# Editing a minibinder against a tail fiber protein

The target is a tail fiber protein, possibly a single domain of it: MAQHSSLTGSDLHEPKGASTASSGEVYVADGAGSGSWQNPLGTVSNLNSYDLNGLIDDVSTTGSSVYFRVARNSVLTNVFLVLSGALSGSDSELSLYRDGILLGQSISLPVAGSGDGVKLTKNLSPTYTFTEGQVLKIETNGASTNAVKAFLTCKFTAG

The starting binder had this sequence: SNRTFKPFKSERKARRAAAIIRREFGRRVRVKLIRAEDGTPTLEIRYPKKYAKRINDIINEVQQ

Structure prediction before any mutation:
Amino acid sequence: MAQHSSLTGSDLHEPKGASTASSGEVYVADGAGSGSWQNPLGTVSNLNSYDLNGLIDDVSTTGSSVYFRVARNSVLTNVFLVLSGALSGSDSELSLYRDGILLGQSISLPVAGSGDGVKLTKNLSPTYTFTEGQVLKIETNGASTNAVKAFLTCKFTAG
Amino acid sequence: SNRTFKPFKSERKARRAAAIIRREFGRRVRVKLIRAEDGTPTLEIRYPKKYAKRINDIINEVQQ
Repeated sequence: MAQHSSLTGSDLHEPKGASTASSGEVYVADGAGSGSWQNPLGTVSNLNSYDLNGLIDDVSTTGSSVYFRVARNSVLTNVFLVLSGALSGSDSELSLYRDGILLGQSISLPVAGSGDGVKLTKNLSPTYTFTEGQVLKIETNGASTNAVKAFLTCKFTAG
Repeated sequence: SNRTFKPFKSERKARRAAAIIRREFGRRVRVKLIRAEDGTPTLEIRYPKKYAKRINDIINEVQQ
């Protein structure tokens, strides 16, 4: 480490290794007294997660849906939801679309165990990349019978 | 009538489910094998809502 008094120009008062960092990197501690410059989107996940909230008004009506316009480049990783009541008849199914194109995973809304306040989770594997301005649509097939709302939380990771 | 998109892990299972649904329901339902964005084999099924439970049961049995 250079002595403070011998530092000149761009090295004076600069963080360790900053001259080698790429634009937009942050210094991340390694837990052993040092660290490295890293892209925050890949290593500090709690800082880059956000969610979009929406409502499907009636999961028993075929085509009932909600749209989310994605405001920044990000990856859809999970869909959480809460039902407003019990489903009956047949399970409903939610389809997902990116800019009108059907994605390869769906979300089951089972009659069994359904009820007001019941939580359901879909962890997407694989996840889906959205670019800024693309639209996520989530749509029920309406197979169940009771008029039940689905309150959605769609989790995104920026990048 | 209802319209559903059921993804499958394999095309063989999707075709088997489609064959069973066509045999049982004939012209009362419409079944089409499509591909989702990532190539996932998917059945697009159009049917009167009264058949929804039986169609779901067939698909679940095939996918087991």

All structures and binding outcomes here were computed, and none was checked by experiment.

1. The first variant was Asn2Arg/Glu37Asp/Lys49Arg. Binder Asn2 hydrogen-bonded to the target's Thr62, Asn141 and Gly142. Glu37, in a loop, formed a salt bridge with target Arg98, lay against Ile101 and Leu103, and paired backbones with Leu102. Lys49 hydrogen-bonded to the target backbone at Ser60, Gly142 and Ser144 and touched Ala143. Predicted binding fell far below that of the starting design, which remained the current lead. Arg2 lost Asn141, the shorter Asp37 kept the salt bridge but lost Ile101, and Arg49 lost Gly142 and Ala143. Similar polarity apparently did not make up for altered shape.

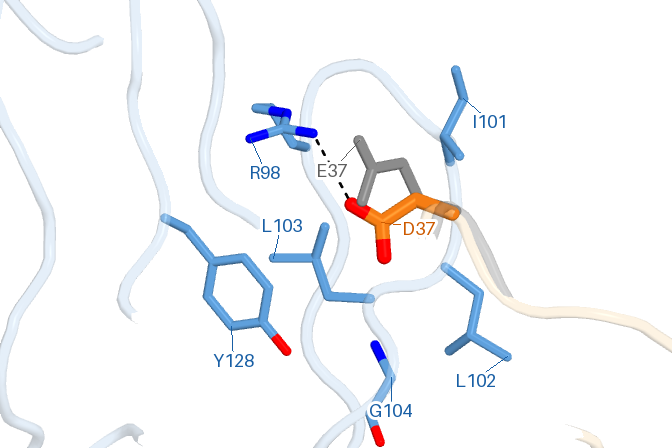
Glu37Asp near target Arg98 and Ile101 to Gly104, with the old side chain gray, the new one orange and target residues blue. Here and below, any dashes link polar atoms that lie close in one sampled model; the discussion ignores those that don't recur across predictions.

2. Phe5Ile/Lys6Ser/Ala36Thr altered the binder's first two strands. Phe5 and Ala36 both rested on target Leu102, and Lys6 made a salt bridge with target Glu93. In this variant, the binder's modelled hold on the target was much weaker. No reliable bound structure emerged, although removing a charge pair while reshaping a nonpolar contact is a plausible cause.

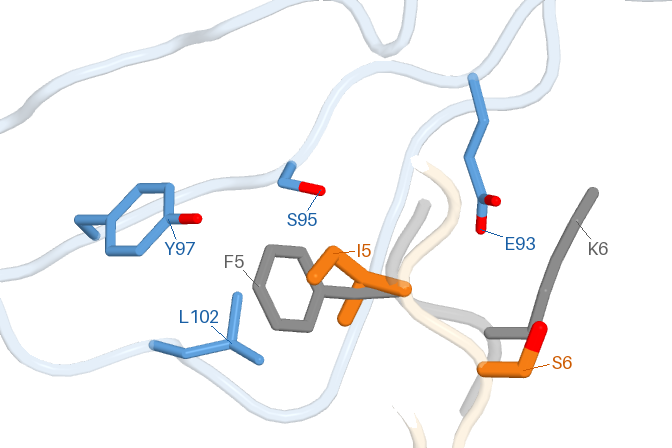
Phe5Ile/Lys6Ser beside target Glu93, Ser95, Tyr97 and Leu102.

3. In Ser1Thr/Thr4His/Glu37Met, the residues replaced were Ser1, which grazed target Thr62, Thr4, which touched and hydrogen-bonded to target Asn141, and Glu37, the partner of target Arg98. Predicted association was disfavored relative to the current lead. Thr1 had no lasting contact, while His4 kept Thr4's interactions. Met37 preserved the packing and backbone bond but, being neutral, could not form the salt bridge, which may explain the decline.

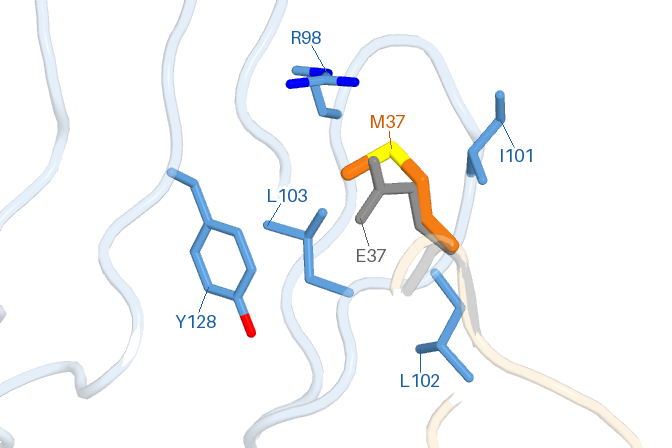
Glu37Met among target Arg98, Ile101, Leu102 and Leu103.

4. Ala52Asp replaced a methyl group on the binder's second helix that sat against target Ala143. Introducing it greatly decreased predicted affinity. Asp52 hydrogen-bonded to target Ser90 and left Ala143. The first strand made new contacts with target Thr62, Ser95 and Asn141, but binder Asn2 lost its hydrogen bonds. A larger, charged group at this close approach probably shifted how the binder sat.

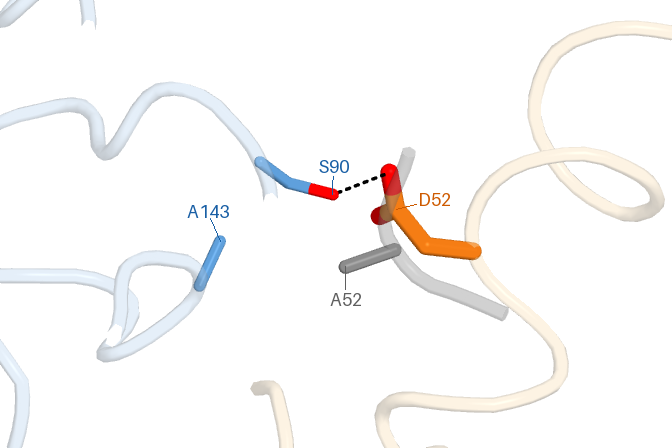
Ala52Asp near target Ser90 and Ala143.

5. Lys6Arg/Lys53Ala/Gln63Asn changed the partner of target Glu93, a helix lysine that only brushed target Gly89 and Ser90, and a glutamine with no regular target contact. Computed binding went up, and this variant became the current lead. Arg6 retained the salt bridge, the backbone of Ala53 hydrogen-bonded to target Ser90, and Asn63 stayed uninvolved. Arginine's broad charged tip may suit Glu93, or alanine may let the helix settle closer, but the edits were not tested separately.

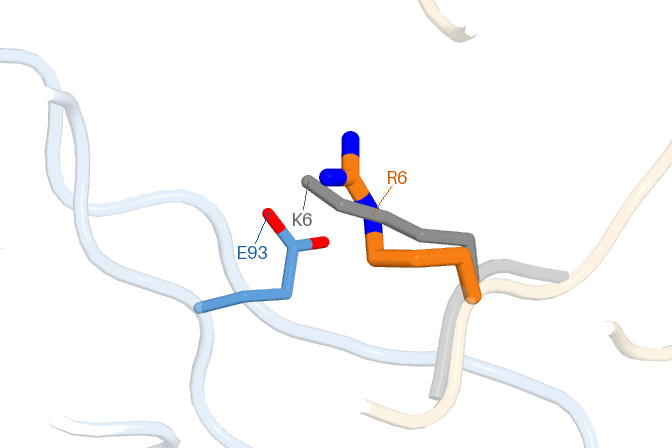
Lys6Arg beside target Glu93.

6. Ala53Asp put an acid on the residue whose backbone now bonded to target Ser90. The predicted hold on the target was weaker. Asp53 kept that bond and added one from its side chain, but binder Asn56 lost its own bond to Ser90. The aspartate seems to have competed for an existing partner, so its new bond was merely an exchange.

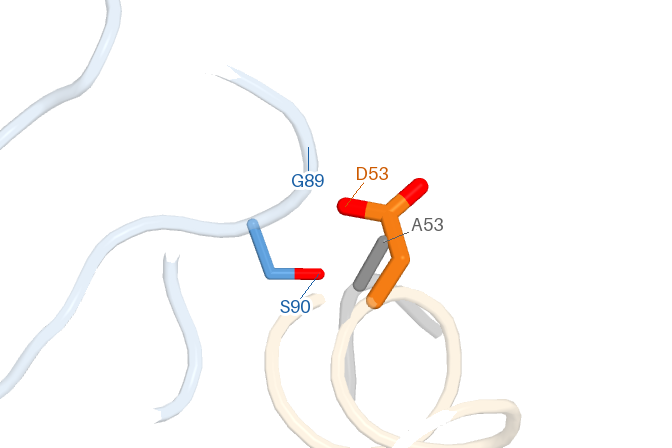
Ala53Asp next to target Gly89 and Ser90.

7. Thr42Phe/Lys49Glu/Ala52Ile combined an edit in the third strand, where Thr42 lightly touched target Leu102, with edits to the helix residues facing the target loop around Ala143. Modelled association was strongly disfavored against the current lead, and the variant had no dependable placement. Glutamate cannot donate hydrogen bonds to backbone carbonyls as lysine does, and isoleucine may have crowded the loop.

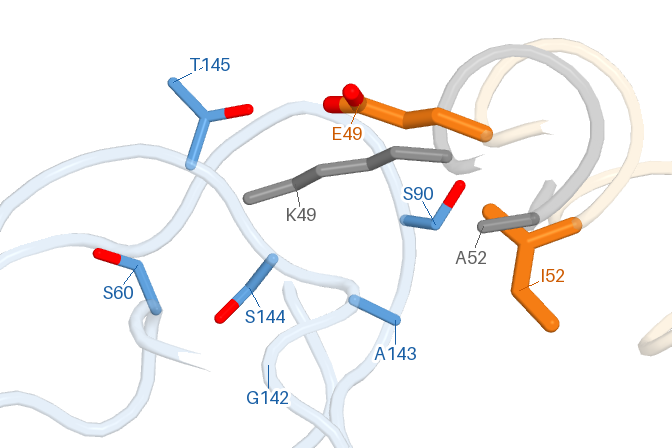
Lys49Glu/Ala52Ile near target Ser60, Ser90 and Gly142 to Thr145.

8. Arg3Leu/Phe5Glu/Arg6Lys lay entirely in the first strand. Arg3 skimmed target Thr62 and Asn141, Phe5 met Leu102, and Arg6 paired with Glu93. These edits sharply decreased predicted affinity, leaving the binding geometry uncertain. Lysine had already formed the salt bridge in the starting design, so a likelier culprit was Glu5, a charge placed where a ring had met a leucine.

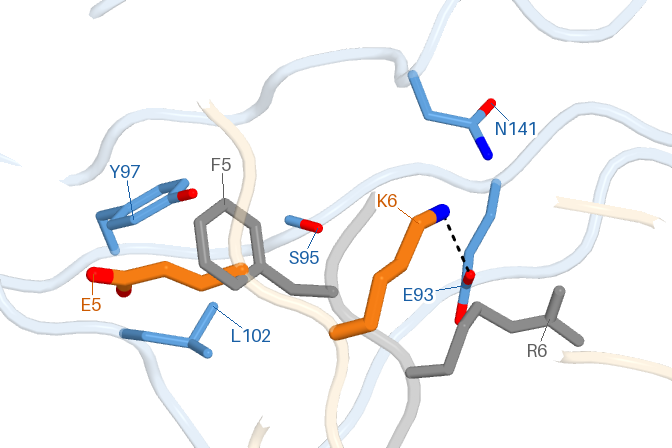
Phe5Glu/Arg6Lys with target Glu93, Ser95, Tyr97, Leu102 and Asn141.

9. Phe5Ile/Asp38Ala/Ala53Glu changed the ring on target Leu102, a loop residue at the edge of target Gly104, and the alanine bonded to target Ser90. Predicted binding dropped steeply. Ile5 still reached Leu102, but Ala38 made no consistent contact, Glu53 lacked the backbone bond, and binder Glu37 slipped off target Ile101. Both acids tried at position 53 thus accompanied declines, though here the other edits may have contributed.

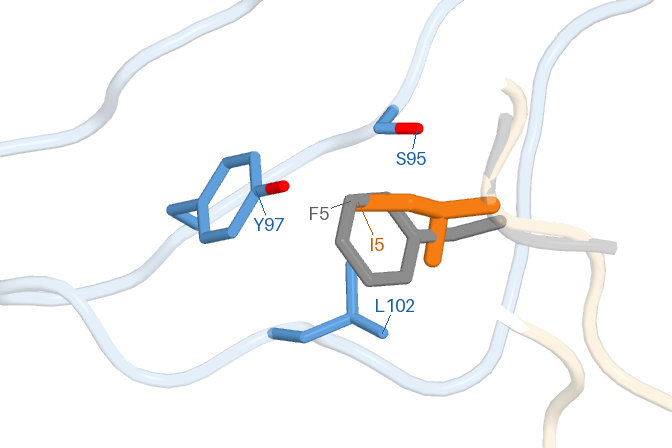
Phe5Ile beside target Ser95, Tyr97 and Leu102.

10. Thr4Asp stood alone, at the strand position that touched and hydrogen-bonded to target Asn141. The binder's computed hold was stronger, and the variant became the current lead. Asp4 made the same contacts as threonine, while binder Lys49 stopped touching target Ala143. Aspartate is a good hydrogen-bond acceptor for an asparagine amide, but the contacts did not explain the gain.

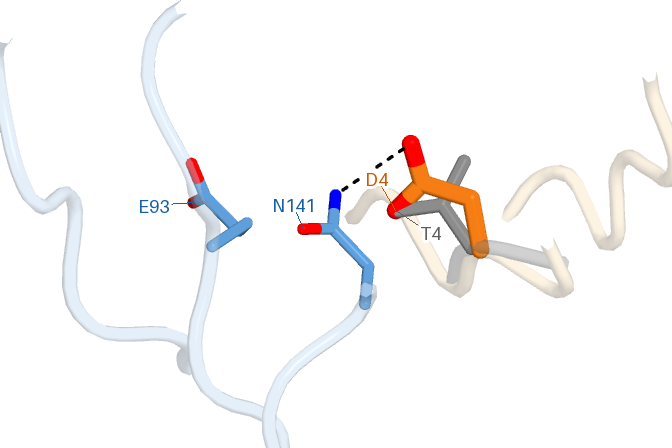
Thr4Asp near target Glu93 and Asn141.

11. Asn2Trp/Phe5Ile/Asp38Phe replaced the asparagine bonded to target Thr62, Asn141 and Gly142, along with the residues beside target Leu102 and Gly104. Predicted association was far less favorable than for the current lead, with no trustworthy complex. Tryptophan may have been too bulky for Asn2's polar niche. Phe5Ile had now appeared repeatedly in much weaker predictions, though never by itself.

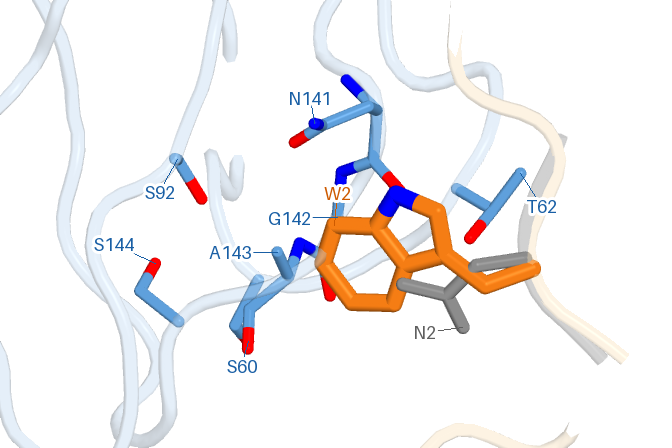
Asn2Trp overlaid on the earlier design's pose, near target Ser60, Thr62 and Asn141 to Ser144.

12. Asp4Thr/Tyr47Phe/Asn60Arg restored threonine opposite target Asn141 and changed two little-used positions. Tyr47, in the third strand, only grazed target Asn141 and Ala143, and Asn60, on the second helix, had no stable contact. The edits increased predicted affinity and were carried forward as the current lead. Thr4 kept the Asn141 contacts, Phe47 settled against Ala143, and Arg60 formed a salt bridge with target Asp91. Binder Lys49 regained Ala143, while Asn2 traded its Thr62 hydrogen bond for packing. Since the reversal undid an earlier gain, the new nonpolar contact and charge pair were the likelier sources, in unknown shares.

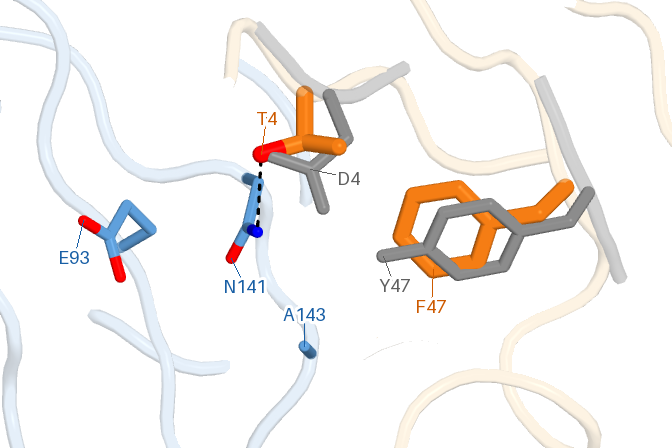
Asp4Thr/Tyr47Phe with target Glu93, Asn141 and Ala143.

13. Phe5Lys/Arg6Glu/Lys49Arg altered the binder's contacts with target Leu102, Glu93 and the loop around Ala143. Computed binding was far down on the current lead, and the binder's position was unresolved. Glu6 would be expected to repel Glu93, Lys5 would bring a charge to a nonpolar contact, and Arg49 had made fewer contacts than lysine in variant 1. Any of these could have mattered.

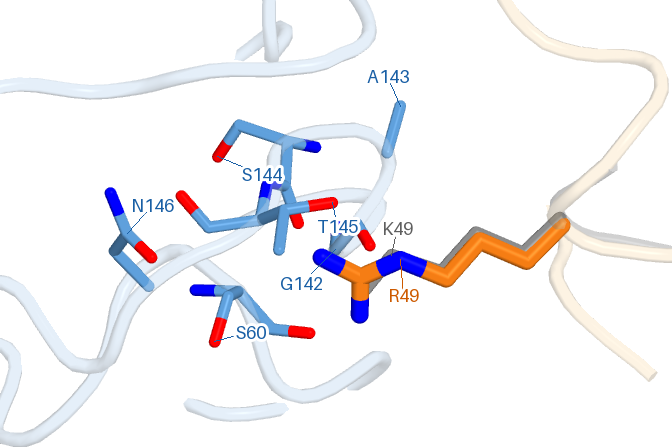
Lys49Arg overlaid on the earlier design's pose, near target Ser60 and Gly142 to Asn146.

14. Asn2Glu/Phe5Tyr/Ala52Ile changed the residue bonded to the target backbone at Asn141 and Gly142, the ring on Leu102, and the methyl group on Ala143. The modelled hold was much weaker, and no convincing arrangement of the two proteins was found. Glutamate lacks asparagine's hydrogen-bond donor, and isoleucine again added bulk at position 52, but the variant could not distinguish their effects from tyrosine's.

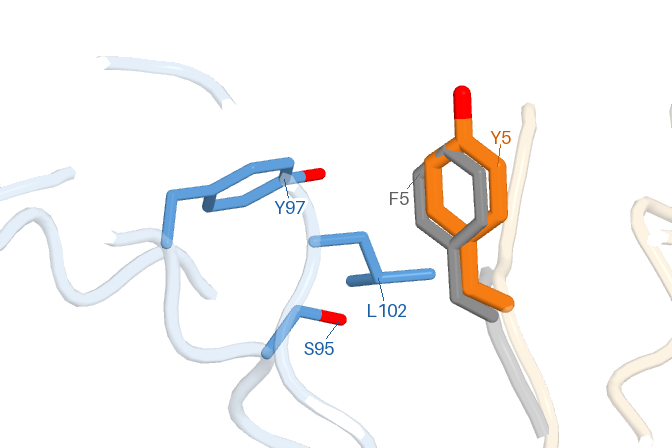
Phe5Tyr near target Ser95, Tyr97 and Leu102.

15. Asn56Leu replaced a helix amide that hydrogen-bonded to target Ser90 and the backbone of Asp91. For this variant, predicted association was disfavored relative to the current lead. Leu56 leaned on Asp91 without either bond. Binder Ala53 also lost its bond to Ser90, although Arg3 gained one to target Thr62. This polar patch appears to need hydrogen bonding more than a nonpolar group of similar size.

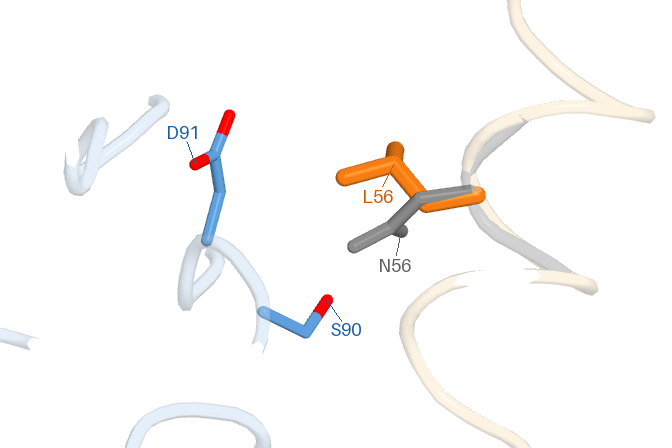
Asn56Leu beside target Ser90 and Asp91.

16. Ala52Arg placed a long, basic side chain where alanine met target Ala143. It decreased predicted affinity by a wide margin and gave no well-defined complex. Aspartate and arginine had each been very costly here on their own, and so had the variants containing isoleucine. Lack of room fits that pattern better than the sign of the charge does.

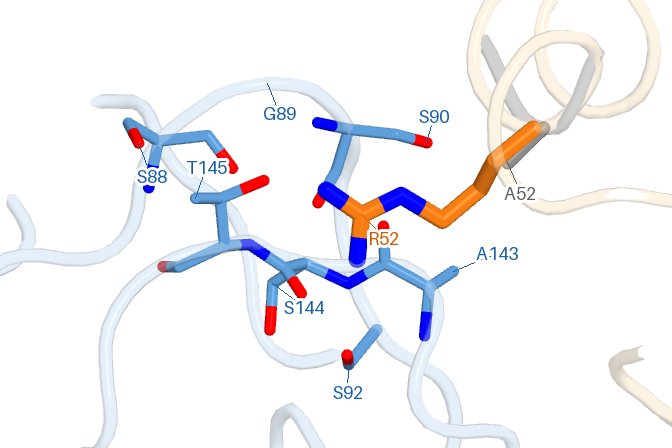
Ala52Arg overlaid on the earlier design's pose, near target Ser88 to Ser90 and Ala143 to Thr145.

17. Phe5Tyr, now alone, added a hydroxyl to the ring resting on target Leu102. Predicted binding was essentially flat, and the current lead was kept. Tyr5 maintained that contact and also touched target Tyr97, without evident benefit. Either ring seemed acceptable, which points to the other edits as the trouble in variant 14.

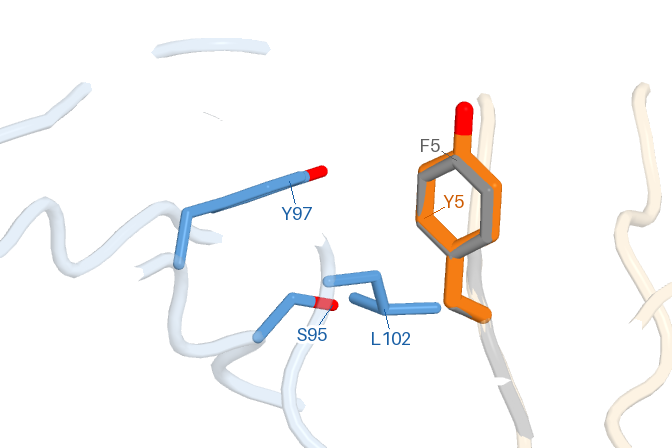
Phe5Tyr with target Ser95, Tyr97 and Leu102.

18. Thr4Asp/Lys49His/Ala52His changed the partner of target Asn141 and both helix residues touching target Ala143. The computed hold was far weaker, and the binder could not be placed with confidence. Asp4 had helped in an earlier design, so the histidines were the stronger suspects. His49 lacks lysine's reach and dependable charge, and His52 would put a ring in an apparently tight space.

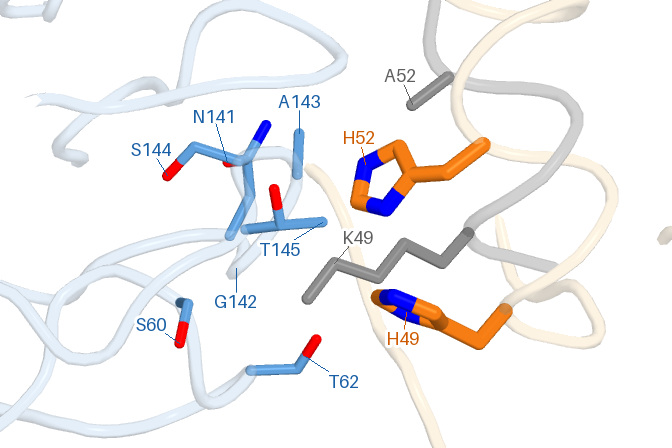
Lys49His/Ala52His near target Ser60, Thr62 and Asn141 to Thr145.

The best design overall was variant 12, which differed from the start by Lys6Arg/Tyr47Phe/Lys53Ala/Asn60Arg/Gln63Asn. It was predicted to bind far better than the starting design, through a confidently modelled interface.

Final sequence: SNRTFRPFKSERKARRAAAIIRREFGRRVRVKLIRAEDGTPTLEIRFPKKYAARINDIIREVNQ

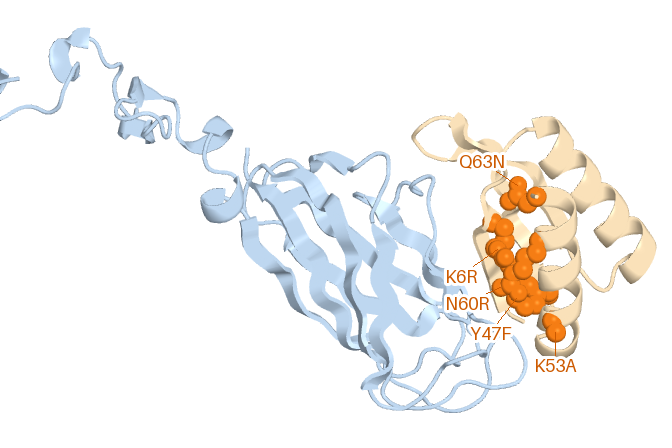
The final complex, with the target pale blue, the binder pale orange and side chains that differ from the start shown as orange spheres.

Against this target, the predictions favor a close fit to the loop from Asn141 to Ser144. On the binder, that means a small Ala52 and a nonpolar Phe47 against target Ala143, Asn2 and Lys49 bonding to the target backbone, and threonine or aspartate at position 4 for Asn141. They also favor an aromatic ring at binder position 5 and Ala36 on target Leu102, with Ala53 and the amide of Asn56 facing target Ser90. Complementary charges complete the interface: binder Arg6 with target Glu93, Glu37 with Arg98, and Arg60 with Asp91.

The clearest things to avoid, each predicted from a single edit, are a larger, charged residue at binder position 52, aspartate at 53, and leucine in place of the hydrogen-bonding Asn56. Replacing Asn2, Glu37 or Lys49, or removing the ring at 5 or the positive charge at 6, also looked unfavorable, but only in variants carrying several edits.